# Mutating a minibinder against a Bacteroidota phage tail protein

The starting design is a 94-residue minibinder that rests two of its helices against a phage tail protein from Bacteroidota.

Target, possibly one domain of the protein: MTSKRYYISLDDKIIGTTELEKADAPMGIVFGQIQFNDIIFGYDFFKKYCLENIIELADSYPEDKFISTRTIEKLKVINEKGIEIKSKGNQVSGMDGDEFEITLEGVAYPFFEEEFPHHVTAYNDQFKESE

Starting design: SRRRARRLAHFVRRLRERFARVAAEEGFEPLAEYLASRDPEDFDPEALLRFVEREYSPEQQERFRRRFGTSFQRLAEAAEALRAEREAERRAAR

Helix 1 lies across the target's strands, pairing arginines with acidic side chains. Its His10 rests on target Phe66, and its Val22 on target Met27. Helix 4 meets target Ala23, Asp24 and Tyr123. However plausible, the structures and binding effects described here are all computed, not measured.

## V22A

Q: What does V22A do to the predicted strength of the complex?

A: Nothing notable. Alanine in helix 1 touches target Met27 as valine does, suggesting that valine's extra methyl groups add little. The starting design remains the current lead.

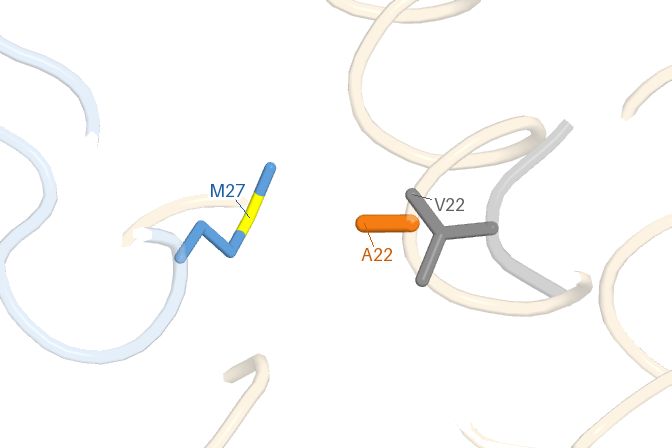
V22A beside target Met27, with the old side chain gray, the new one orange and the target blue. Throughout, dashed lines are the polar contacts of just the one model drawn; only those that persist from model to model count as bonds in the text.

## H10I+R13K

Q: Is H10I+R13K predicted to outperform the current lead at binding?

A: No, it underperforms. In the lead, binder His10 lies against target Phe66 and hydrogen-bonds to Ser68, while binder Arg13 engages target Asp59 and Tyr61. Isoleucine cannot supply that side-chain hydrogen bond, but the mutant has no reliable placement, so the cause is uncertain.

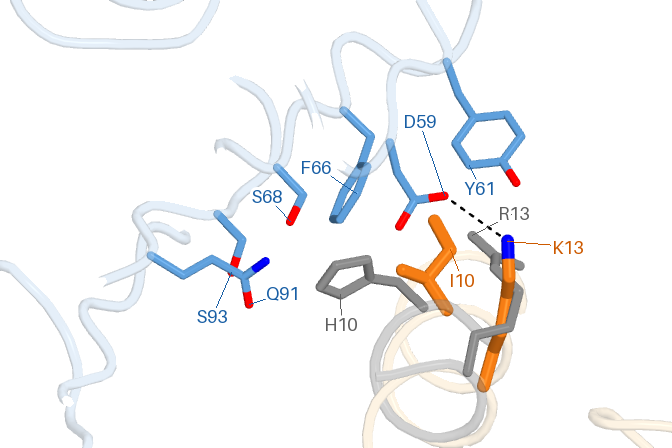
H10I+R13K with target Asp59, Tyr61, Phe66 and Ser68.

## V22F+R74Q

Q: After V22F+R74Q, does predicted binding to the target go down?

A: No, it goes up sharply instead. Binder Phe22 reaches target Ile29 as well as Met27. In helix 4, Gln74 keeps the hydrogen bond to the backbone of target Ala23 and adds contact with Phe31. Better coverage of this nonpolar surface may explain the gain, though neither mutation is tested alone. This mutant becomes the current lead.

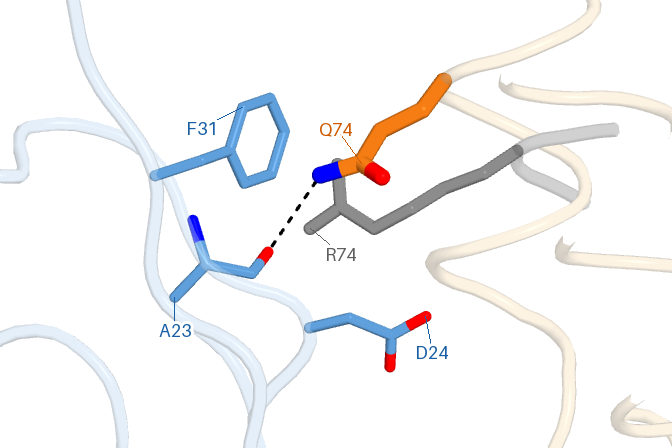
R74Q with target Ala23, Asp24 and Phe31.

## R4G+R6W

Q: Would R4G+R6W be expected to outcompete the current lead for the target?

A: No, plausibly it would lose by a wide margin. Binder Arg4 has no lasting target contact, but Arg6 forms a salt bridge with target Asp64. Tryptophan removes that charge, and glycine may loosen helix 1. Both explanations are tentative, since the mutant cannot be placed with confidence.

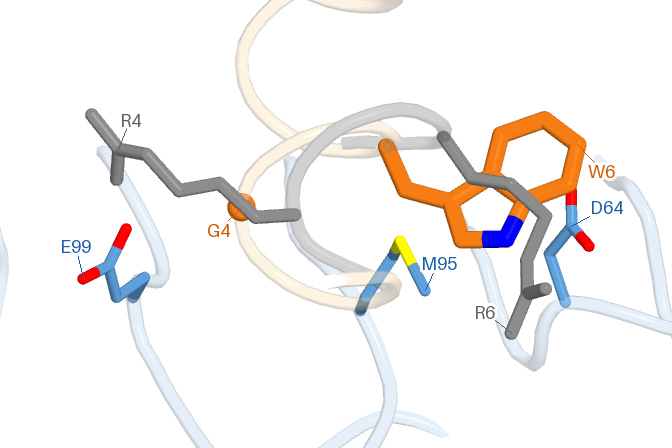
R4G+R6W laid onto the earlier design's pose, near target Asp64, Met95 and Glu99.

## L15R

Q: What does L15R do to the modelled strength of the complex?

A: Nothing notable. Leu15 in helix 1 makes no consistent target contact. Arginine reaches target Glu101 to form a salt bridge but also approaches the positive Lys22, so attraction and repulsion may cancel. The lead keeps leucine.

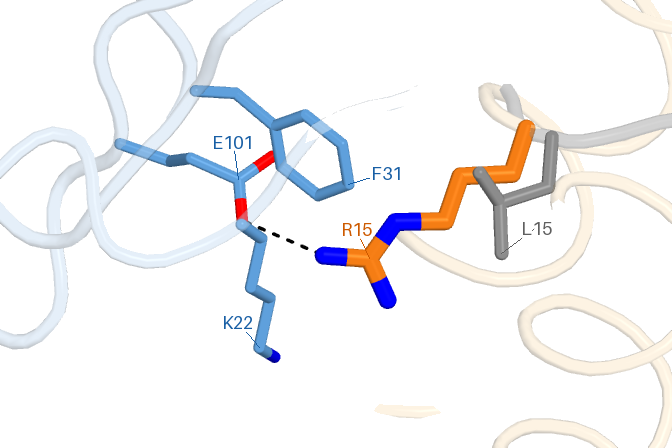
L15R with target Lys22, Phe31 and Glu101.

## R7A+F22M

Q: Does R7A+F22M outperform the current lead in predicted binding?

A: Yes, it outperforms. Binder Ala7 gives up a salt bridge with target Glu99 but still touches Met95. Binder Met22 keeps target Met27 and lets go of Ile29, and binder Arg18 loses its salt bridge with target Glu105. These losses do not explain the gain. Both mutations join Gln74 in the new lead.

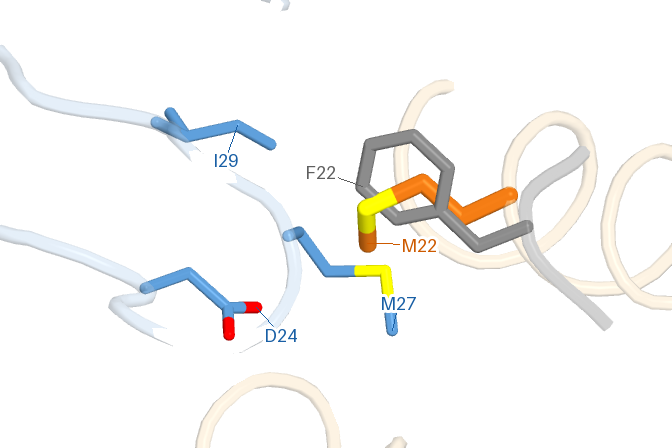
F22M with target Asp24, Met27 and Ile29.

## A7R+E26Y

Q: After A7R+E26Y, does computed binding go down?

A: Yes, it drops steeply. Binder Arg7 regains the salt bridge with target Glu99 in place of alanine's contact with Met95. Further along helix 1, Tyr26 rests on target Met27, which binder Glu26 only grazes. The contacts look reasonable and leave the drop unexplained.

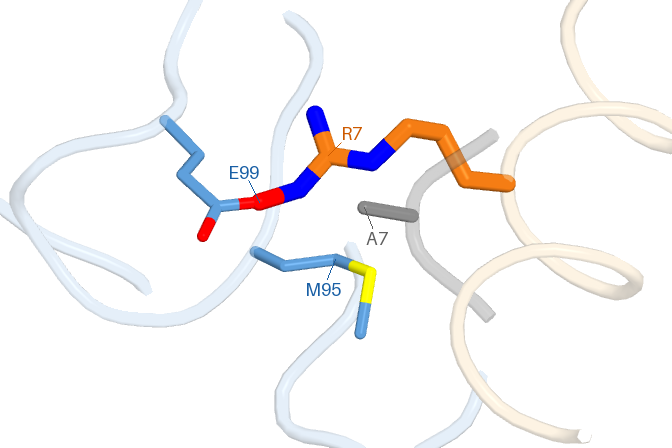
A7R with target Met95 and Glu99.

## A7M+R18Y

Q: Would A7M+R18Y be predicted to outcompete the current lead?

A: No, plausibly it would lose heavily. Binder Met7 touches target Met95 as alanine does. Binder Arg18 lies across target Ile29 and Phe31, whereas tyrosine keeps Ile29, leaves Phe31 and hydrogen-bonds to Asp24. Losing a flexible, positive side chain on an acidic surface may hurt, but so may added bulk at position 7.

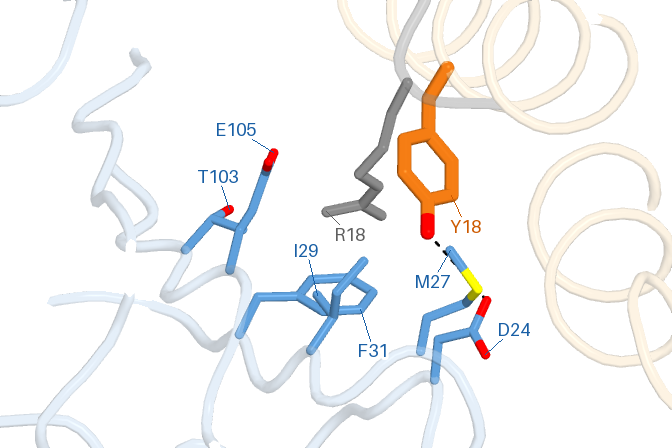
R18Y with target Asp24, Ile29, Phe31 and Glu105.

## A7G

Q: What does A7G do to the computed strength of the complex?

A: Nothing notable. Glycine only brushes target Met95, so alanine's closer contact there appears to contribute little. Ala7 stays in the lead.

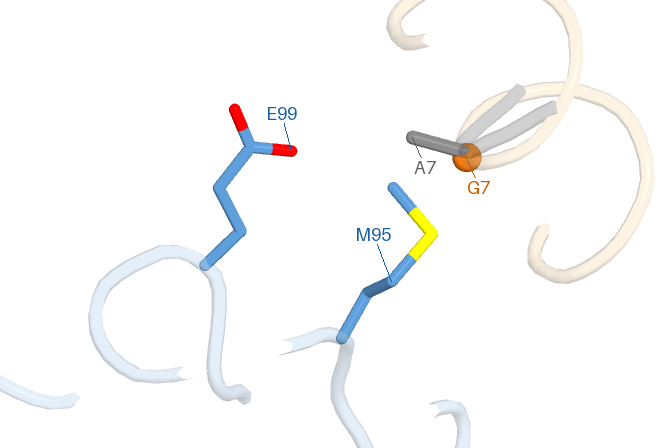
A7G with target Met95 and Glu99.

## R13M+M22S

Q: Is R13M+M22S expected to outperform the current lead at binding?

A: No, it underperforms badly. Binder position 13 loses its faint contact with target Tyr61, and binder Glu17 now sits near the like-charged target Asp59. Binder Ser22 still touches target Met27, but binder Arg67 and Phe68 no longer do. Charge repulsion and poorer burial of that methionine could both contribute.

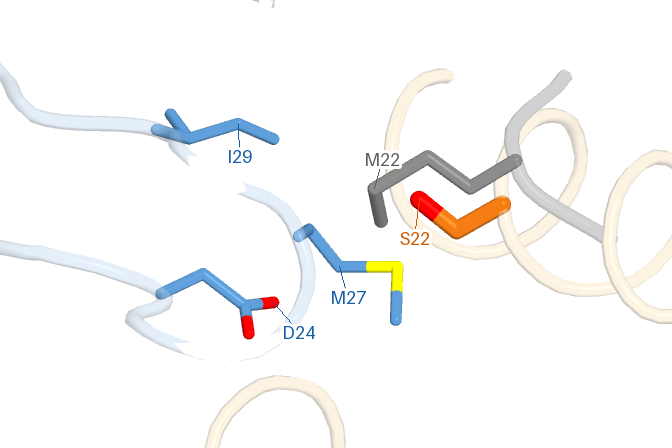
M22S with target Asp24, Met27 and Ile29.

## R67K

Q: After R67K, does predicted binding go down?

A: No, it stays about level. Lysine in helix 4 preserves the contact with target Met27 but loses arginine's hydrogen bond to the backbone of Pro26, which therefore seems dispensable. The lead keeps Arg67.

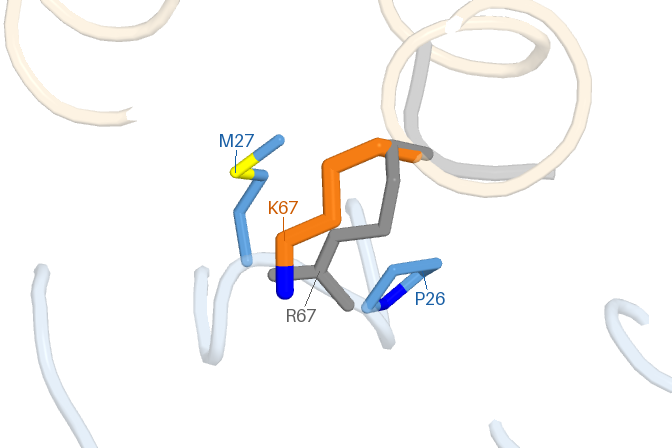
R67K with target Pro26 and Met27.

## G69V

Q: Would G69V be expected to outcompete the current lead for the target?

A: Yes, plausibly it would. Gly69 in helix 4 has no stable target contact, whereas valine nestles against Tyr123, Gln126 and Phe127 on a target helix. Binder Gln73 also gains a hydrogen bond to target Gln126. A compact nonpolar side chain probably fills unused space beside the two aromatic rings. Val69 is carried forward in the new lead.

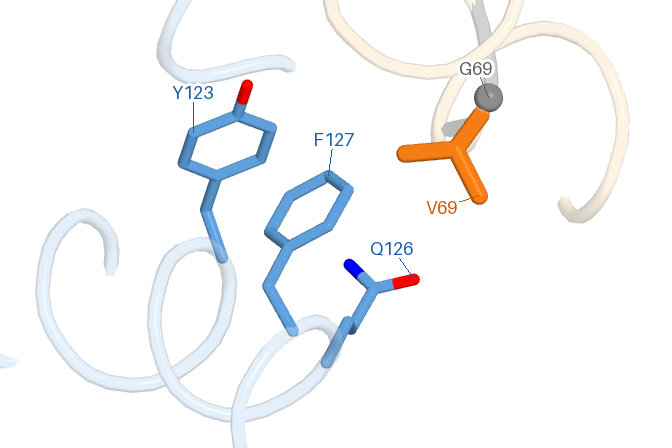
G69V with target Tyr123, Gln126 and Phe127.

## M22V+Q74R

Q: What does M22V+Q74R do to the predicted strength of the complex?

A: It weakens it greatly. Both binder positions return to their starting residues. Val22 still touches target Met27, and Arg74 touches target Phe31 but lacks glutamine's hydrogen bond to target Ala23. Binder Phe11, Arg18 and Val69 lose contact with target Phe31, Ile29 and Phe127, respectively. This suggests a broadly poorer fit that cannot be assigned to either mutation alone.

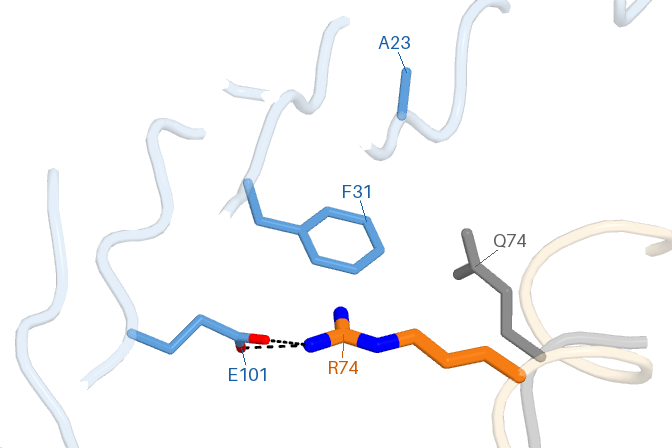
Q74R with target Ala23, Phe31 and Glu101.

## H10V

Q: Does H10V outperform the current lead in modelled binding?

A: No, it falls far short. Binder His10 sits against target Tyr61 and Phe66 and hydrogen-bonds to Asp64. Valine keeps both aromatic neighbors and touches target Asp59, but loses the hydrogen bond. Other helix 1 contacts shift, with new salt bridges to target Asp59 and Glu63 and less contact with Ser93 and Met27. Histidine's flat, polar ring seems to suit this site better than a branched nonpolar group.

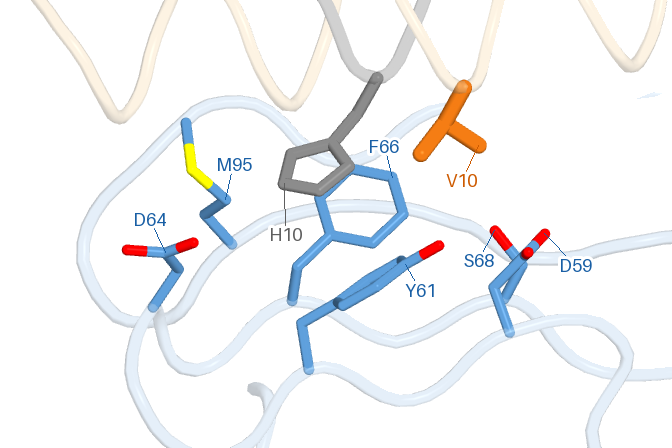
H10V with target Asp59, Tyr61, Asp64 and Phe66.

## F11W

Q: After F11W, is binding expected to go down?

A: Yes, it goes down. Phe11 in helix 1 rests on target Phe31. Tryptophan keeps that contact and also meets target Glu101. The larger ring may crowd that charged group, although the contacts alone do not establish this.

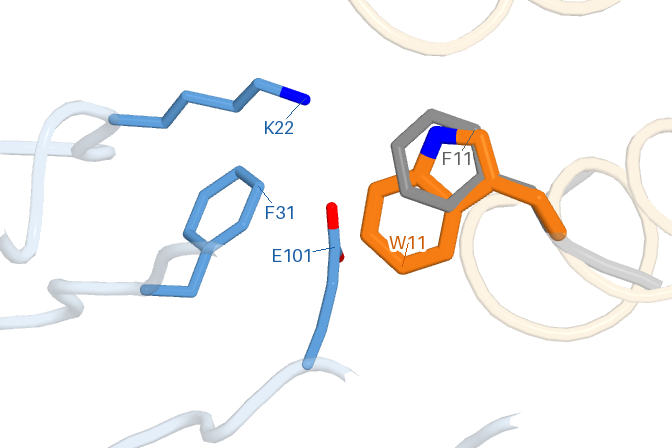
F11W with target Lys22, Phe31 and Glu101.

## H10W+R66F

Q: Would H10W+R66F be predicted to outcompete the current lead?

A: No, plausibly it would lose by a long way. In the lead, binder His10 fits among target Tyr61, Asp64 and Phe66, while binder Arg66 touches target Phe127 and makes a backbone hydrogen bond to Tyr123. Tryptophan may be too large for the histidine site, but with two mutations and no dependable bound structure, the cause stays open.

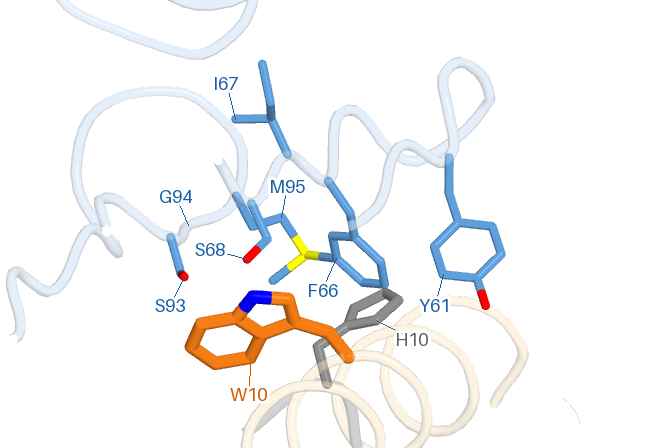
H10W with target Tyr61, Phe66, Ser68 and Met95.

## The final design

The best design overall is R7A+F22M+G69V+R74Q as the mutations were introduced, or R7A+V22M+G69V+R74Q relative to the start. It is predicted to bind far better than the starting design, with a confidently modelled interface.

Final sequence: SRRRARALAHFVRRLRERFARMAAEEGFEPLAEYLASRDPEDFDPEALLRFVEREYSPEQQERFRRRFVTSFQQLAEAAEALRAEREAERRAAR

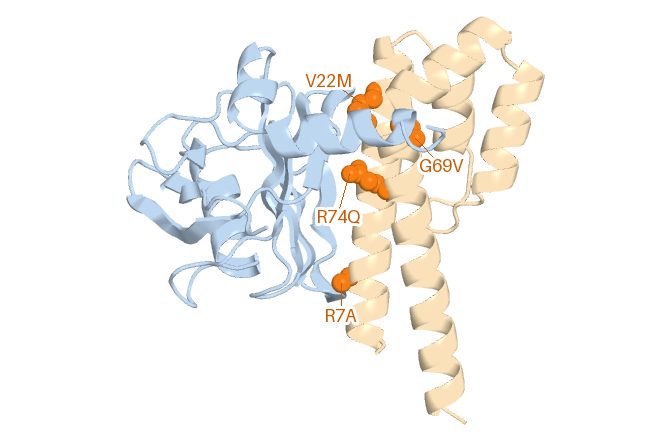
The whole final complex, with the target pale blue, the binder pale orange and side chains that differ from the start as orange spheres.

## What this target wants from a binder

The predictions favor a positively charged helix 1 across the target's acidic face. Binder Arg3 pairs with target Asp96 and Asp98, Arg6 with target Asp64, Arg14 with target Glu101, and Arg18 and Arg21 with target Glu105. Among these charges, the binder does best with histidine at 10, combining ring contact and a hydrogen bond, and phenylalanine at 11 against target Phe31.

They also favor covering the target's nonpolar patches. Valine at binder position 69, against target Tyr123 and Phe127, is the one gain isolated by a single mutation. Methionine or phenylalanine at 22 beside target Met27, glutamine at 74 against the target's Ala23 backbone, and a small residue at 7 all appear in improved designs, though only through paired mutations.

The predictions argue against valine at binder position 10 and tryptophan at 11. Less directly, they discourage other replacements of His10, serine at 22, and removing the arginines at 6, 13 or 18. An extra salt bridge is no guarantee: those added at positions 7 and 15 come with no predicted gain in binding.